Researcher: The target is L-rhamnose mutarotase from Staphylococcaceae: MRVELTKYRVKEGKSELVDEWVEYMHNHMDDVLMNLEGEKMFVETIFREAFNNVEYLYWYSVQDDVESDDAVSKTDLDEKHLEYWEKCIDKTFRPEDMKAEIVMIPERIKRAMNYSND

The starting nanobody, numbered sequentially along its chain, is: QVQLQESGGGLVQPGGSLRLSCAASGFTLNNAILSWVRQAPGEGREWVSSIIVSSGTPFYAKSVKGRFTIARDNVKNTLYLLMDSLKSDDTAVYYCAKQRGWRFHGSVSWGQGTQVTVSS

The two are predicted to dock like this:
């Protein structure tokens, strides 16, 4: 199990386009959840912070240690994510990956995450 | 064991062309989102191009759009970057990368890189 927190800087003036990106995900939640399952992402949460006219997105994830090479992805969703990412996110390709000091997940929840099929 | 090996770099004159290759093993390209990223000396990594392999849909950084073409050969498990109209600003080590979905974060797998030098 891997837990990651990655910080992206939003380009100046792109706050409303980020709102559109978030709304797109809300409106396509079934596809989002399908892609998460195929990517073996157990949890993904996006936080936004605004400070002195600079915005950041914090992308929190809990994922399987092993990537799935057999995953089927919704191509339309991946295209939209890349379009929004290119338009909204600072052009540097080095997001800030934060160190996870401790991961606290109850055993019952860990067991639910490790199921491959119900 | 995802493994990526870049090749095809070299010395070229301004206005010239190169084709970079990235041989992949340990996964099939048909389910991947793949990228080219470059790094000039003393600079951070700069995203160049991505492709959604299943659909063939390409994406380009503004600095290279119209000059570079990303392509793949799923039979050979190989990603390509066709670079035309090269400029001195294109001088960098070029890496191919495999992403976990669309995301650009710490779970990305990287190759060793291939040097491109546009002579000045």
């Amino acid at each position: 199990m891997r837990v990651e927190l990655t910080k992206y800087r939003v380009k100046e003036g792109k706050s409303e386009l980020v709102d559109e990106w978030v709304e797109y995900m809300h409106n396509h939640m079934d596809d989002v959840l399908m892609n998460l399952e195929g990517e073996k992402m157990f949890v993904e949460t996006i936080f936004r912070e605004a400070f002195n006219n600079v915005e950041y997105l914090y992308w929190y994830s809990v994922q399987d240690d092993v990537e799935s090479d057999d995953a089927v992805s919704k191509t339309d969703l991946d295209e939209k994510h890349l379009e929004y990412w290119e338009k909204c996110i600072d052009k540097t390709f080095r997001p800030e990956d934060m160190k996870a000091e401790i991961v606290m997940i109850p055993e019952r929840i860990k067991r639910a995450m490790n199921y491959s099929n119900d | 064991q995802v493994q990526l090996q870049e090749s095809g770099g070299g010395l070229v004159q301004p206005g010239g062309s190169l084709r970079l290759s990235c041989a992949a093993s340990g996964f099939t390209l048909n389910n991947a989102i793949l990228s080219w990223v470059r790094q000039a000396p003393g600079e951070g990594r700069e995203w160049v191009s991505s492709i959604i392999v299943s659909s063939g849909t390409p994406f380009y950084a503004k600095s290279v759009k119209g000059r570079f073409t990303i392509a793949r050969d799923n039979v050979k498990n190989t990603l390509y970057l066709l670079m035309d109209s090269l400029k001195s600003d294109d001088t960098a080590v070029y890496y191919c990368a495999k992403q976990r979905g669309w995301r650009f974060h710490g779970s990305v797998s990287w190759g060793q890189g291939t040097q491109v030098t546009v002579s000045s």

Modeller: All structures and binding changes here are computed by a model that scores predicted interfaces, and none is measured.

Researcher: What does I33M+R100K do to the nanobody?

Modeller: It scores far below the starting design, which remains the template. Binder I33 in CDR1 rests against target D78, while R100 in CDR3 hydrogen-bonds to target Q63 and the backbone of E39 and D64. The variant has no reliable predicted placement, so neither substitution can be singled out.

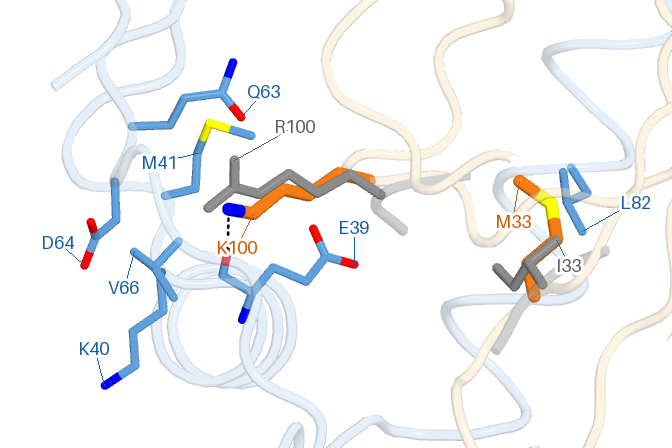
I33M+R100K near target E39, Q63, D64 and L82, with old side chains gray, new ones orange and target residues blue. Here and below, any dashes link polar atoms that lie close in one sampled model; a bond that most other predictions lack is treated as absent in the text.

Researcher: And S55K+R103K?

Modeller: The pair is predicted to improve binding and becomes the template. In CDR2, K55 replaces serine's hydrogen bond to target E79 with salt bridges to D76 and E79. In CDR3, K103 trades arginine's salt bridges with target E39 and E44 for one with E4, and lies against T6, Y8 and W59. Lysine plausibly suits both acidic sites, though the credit cannot be divided.

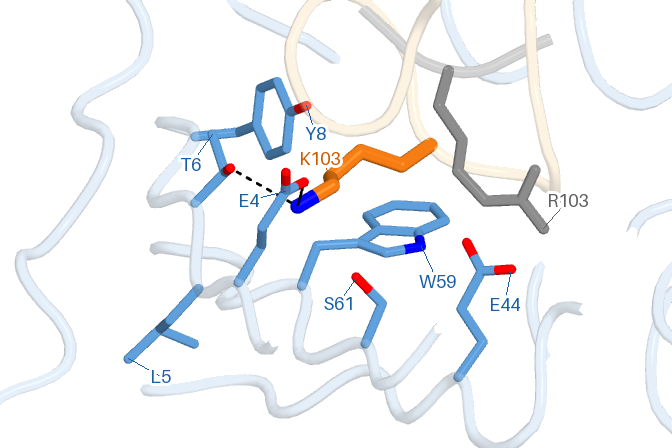
R103K among target E4, T6, Y8, E44 and W59.

Researcher: How does W102F in CDR3 fare?

Modeller: Predicted affinity is lower. In this template, binder W102 occupies a pocket lined by target M25, V32, L36, L77 and H81. Phenylalanine keeps most of the packing but loses contact with D78 and the hydrogen bond to the V32 backbone. Tryptophan's size and ring NH probably both matter.

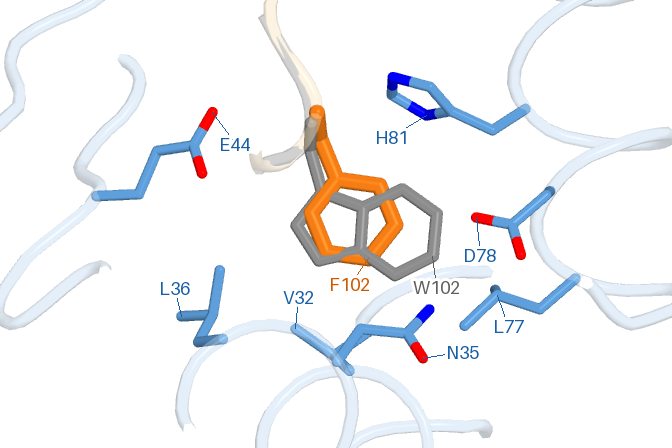
W102F beside target V32, L36, D78 and H81.

Researcher: What about K103P?

Modeller: It scores far below the template. Proline touches target Y8, W59 and W85 but gives up the E4 salt bridge and the hydrogen bonds to T6 and E44. Having neither a charge nor a backbone NH, it seems poorly equipped for this site.

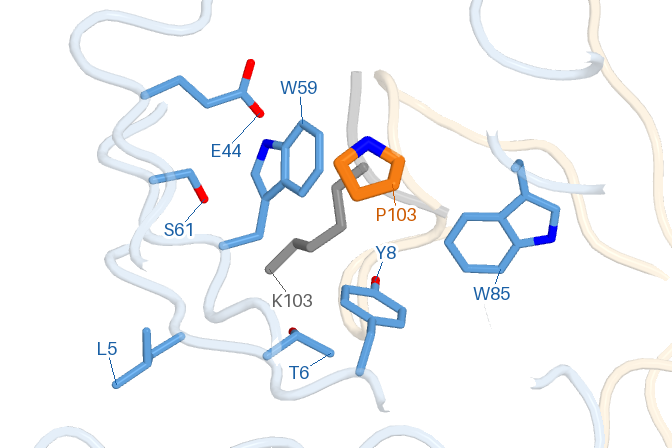
K103P with target T6, Y8, E44, W59 and W85.

Researcher: And proline one position along, F104P?

Modeller: This scores above the template and is carried forward. Phenylalanine contacts target H81, L82 and W85 and makes a backbone hydrogen bond to Y8. Proline keeps only W85, while binder S107 gains a hydrogen bond to target R2. The contacts hardly explain the gain, but proline may hold CDR3 in a suitable shape.

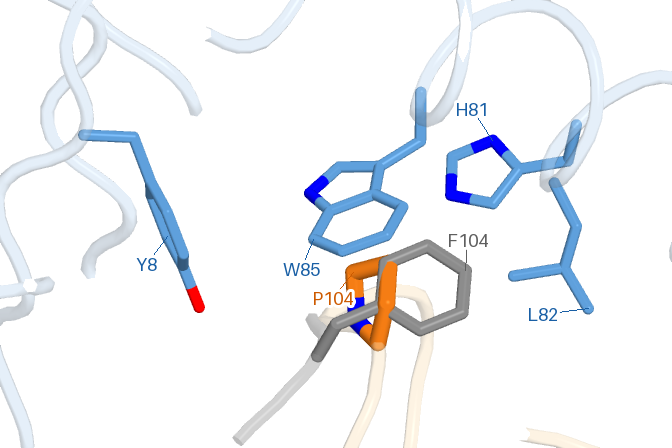
F104P next to target Y8, H81, L82 and W85.

Researcher: What happens with W102Y+P104I?

Modeller: Predicted affinity is much lower. Tyrosine hydrogen-bonds to target N35 instead of the V32 backbone, and isoleucine touches L82 as well as W85. The cost could come from the altered pocket fit, the loss of proline's rigidity, or both.

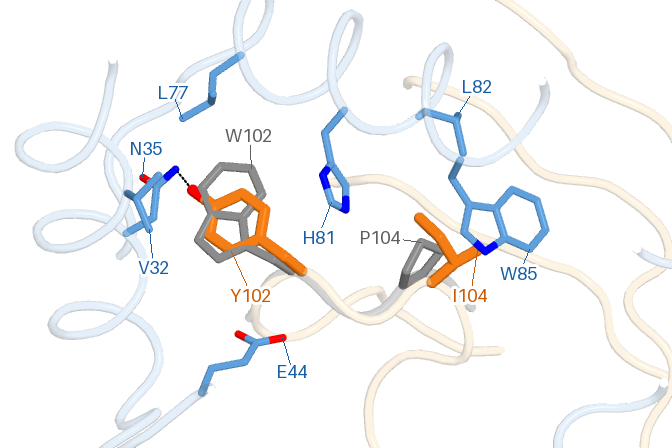
W102Y+P104I among target V32, N35, L82 and W85.

Researcher: How does W102F do now that the template has P104?

Modeller: It is again predicted to impair binding. The contact with target D78 and the bond to the V32 backbone disappear as before. Binder S54 gains a hydrogen bond to target T75, apparently too little to compensate.

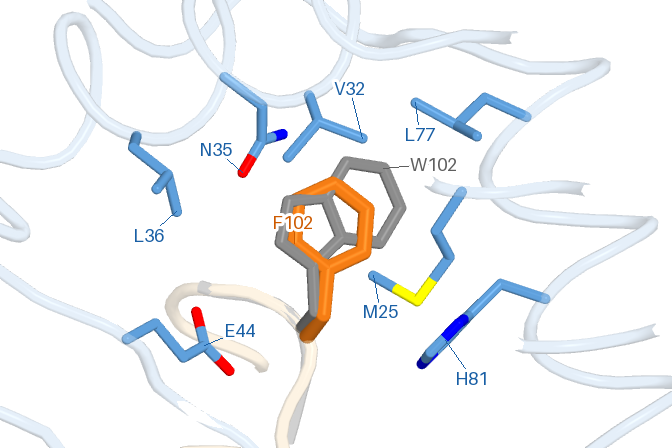
W102F with target M25, V32, L77 and H81.

Researcher: What does G101A in CDR3 do?

Modeller: It scores far below the template. The backbone of binder G101 hydrogen-bonds to target E39, whereas the alanine variant cannot be placed with confidence. Perhaps a methyl group has no room here, or the loop needs backbone angles that favor glycine.

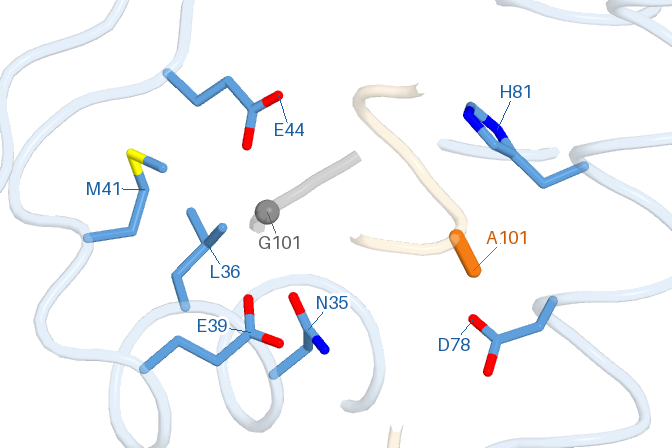
G101A laid onto the template's pose, near target N35, E39, M41 and E44.

Researcher: And W102L+K103Q?

Modeller: Together they lower predicted affinity. The smaller leucine packs against only target V32 and H81, leaving much of the pocket untouched. Glutamine hydrogen-bonds to target T6 and Y8 but cannot form lysine's salt bridge with E4. Either loss could be responsible.

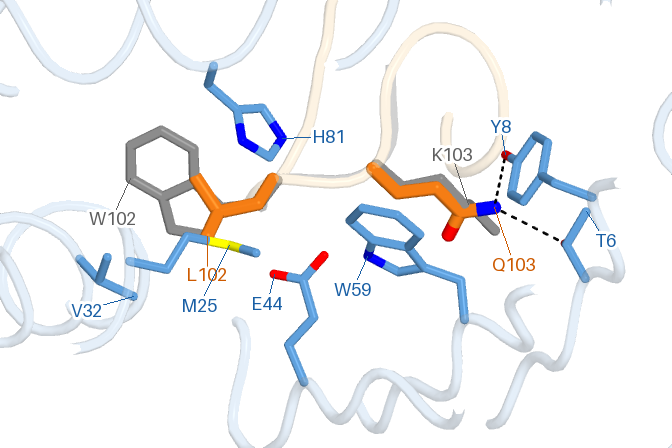
W102L+K103Q among target T6, Y8, V32 and H81.

Researcher: What comes of I33K?

Modeller: It is predicted to impair binding. Isoleucine sits against target D78 and L82, while lysine forms a salt bridge with D78 and loses L82. The nonpolar contact may be worth more than a charge pair that must shed water to form.

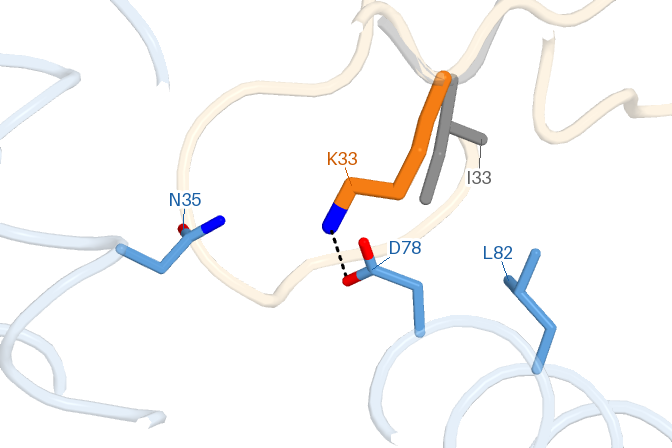
I33K beside target N35, D78 and L82.

Researcher: How about R100H+S107R, both in CDR3?

Modeller: The pair scores far below the template. Histidine hydrogen-bonds to target Q63 and the E39 backbone but loses arginine's bonds to the backbone of K40 and D64. Binder R107 only grazes target R2, a like charge, where serine makes a hydrogen bond. Binder K98 also loses its salt bridge to target E67, so several causes are possible.

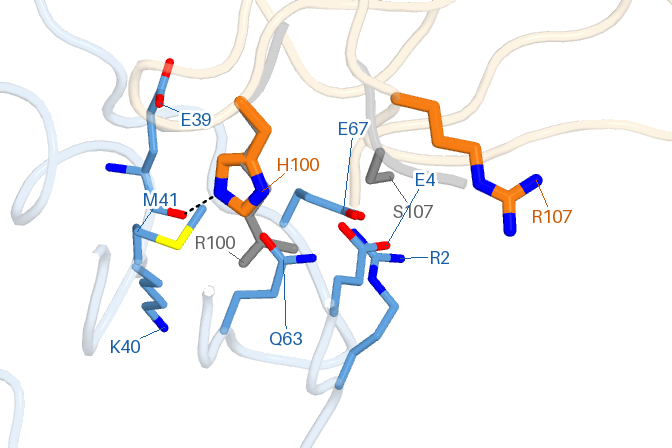
R100H+S107R near target R2, E39, K40, Q63 and E67.

Researcher: What does a round with N31P+G101N give?

Modeller: Predicted affinity is much lower. In the template, N31 in CDR1 just brushes target A71 and S73, and G101 bonds to target E39. The variant yields no dependable pose. Losing glycine is a reasonable suspect given G101A, though the proline may contribute.

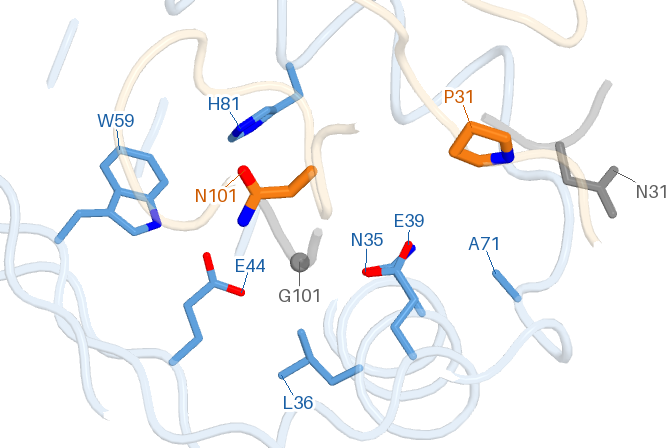
N31P+G101N laid onto the template's pose, near target N35, E39, E44 and A71.

Researcher: And H105P in CDR3?

Modeller: It is predicted to improve binding and joins the template. Histidine contacts target W85, and proline reaches L82 as well. Binder K103 also shifts, leaving target T6 and Y8 to hydrogen-bond with S61 and Q63. The nonpolar ring probably suits this hydrophobic patch and may further stiffen the loop.

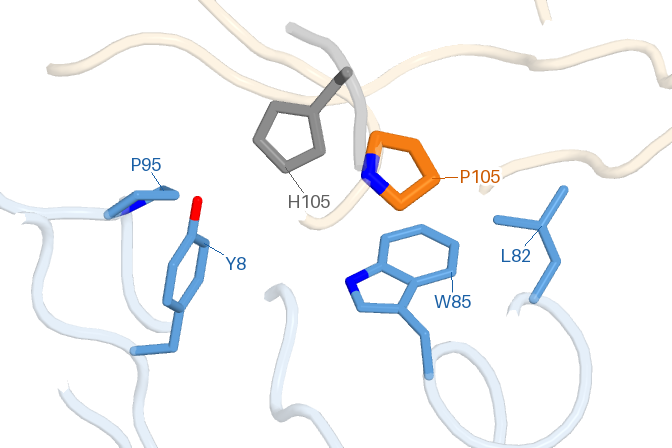
H105P with target Y8, L82, W85 and P95.

Researcher: How does R100Q+P104W compare?

Modeller: It scores far below the new template. Glutamine keeps the bond to the target's E39 backbone but, like histidine, loses those to K40 and D64. Tryptophan contacts target L82 and W85 and makes a backbone bond to Y8, giving up proline's packing against Y8 and W59. Shorter reach at 100 and a looser loop at 104 are both plausible causes.

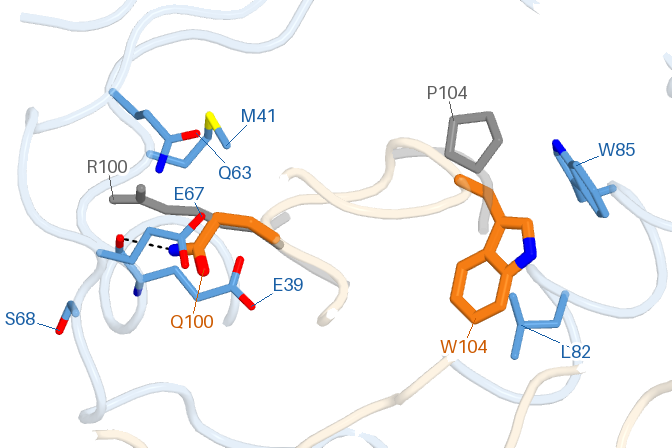
R100Q+P104W among target E39, M41, Q63, L82 and W85.

Researcher: What about K103N?

Modeller: Predicted affinity is lower. Asparagine hydrogen-bonds to target Y8 and touches W59, but lysine's links to E4, S61 and Q63 are gone. A short, neutral side chain seems unable to replace them.

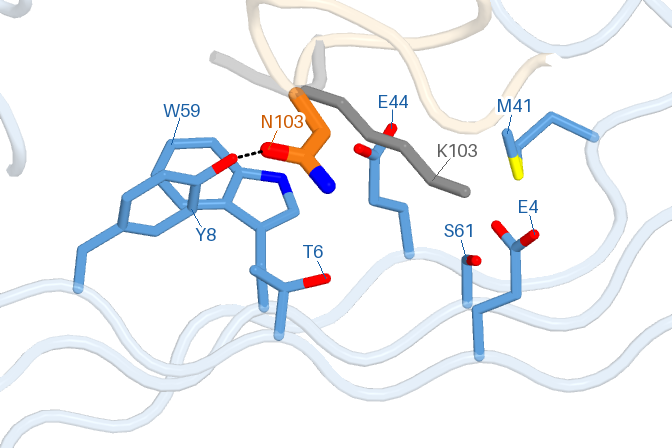
K103N near target E4, Y8, W59 and S61.

Researcher: And K103F?

Modeller: It scores below the template. The ring lies against target M41, E44, W59 and S61, and the backbone bond to E44 survives. Packing apparently does not repay the lost polar contacts, and of the residues tried here, only lysine forms the salt bridge with target E4.

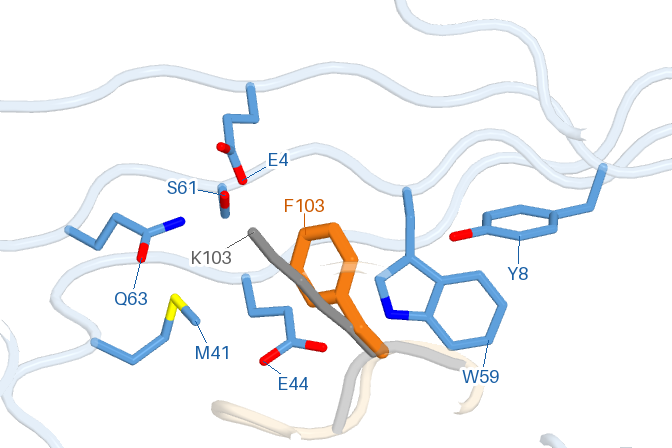
K103F among target E4, M41, E44, W59, S61 and Q63.

Researcher: Which design is best overall?

Modeller: The one carrying S55K+R103K+F104P+H105P, which scores far above the start and has a confidently predicted interface: QVQLQESGGGLVQPGGSLRLSCAASGFTLNNAILSWVRQAPGEGREWVSSIIVSKGTPFYAKSVKGRFTIARDNVKNTLYLLMDSLKSDDTAVYYCAKQRGWKPPGSVSWGQGTQVTVSS

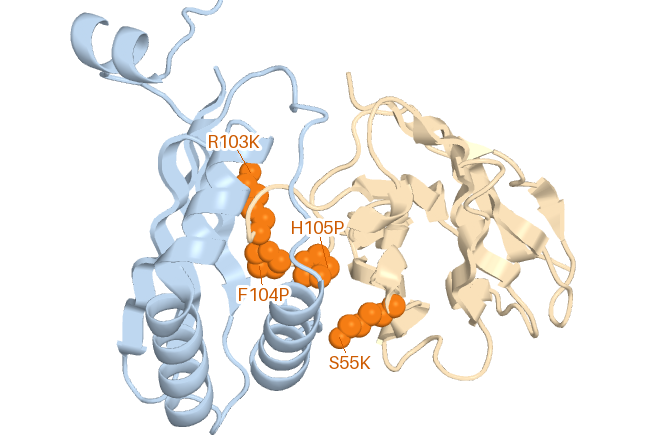
The final complex, with the target pale blue, the binder pale orange and side chains that differ from the start as orange spheres.

Researcher: What does this target want from a binder?

Modeller: The predictions favor an interface centered on CDR3. Binder R100 supplies a long hydrogen-bond donor for the target backbone at E39, K40 and D64, although it is never substituted alone. Position 101 favors glycine, 102 a tryptophan that fills the pocket and bonds to target V32, and 103 a lysine that reaches target E4. Prolines are favored at 104 and 105, against the hydrophobic surface around target W85.

Outside that loop, the predictions favor nonpolar I33 beside target L82. K55 pairs with target D76 and E79, though its benefit is seen only together with R103K. They argue against a side chain at 101, smaller residues at 102, neutral residues at 103, especially proline, and trading the packing at 33 for a salt bridge.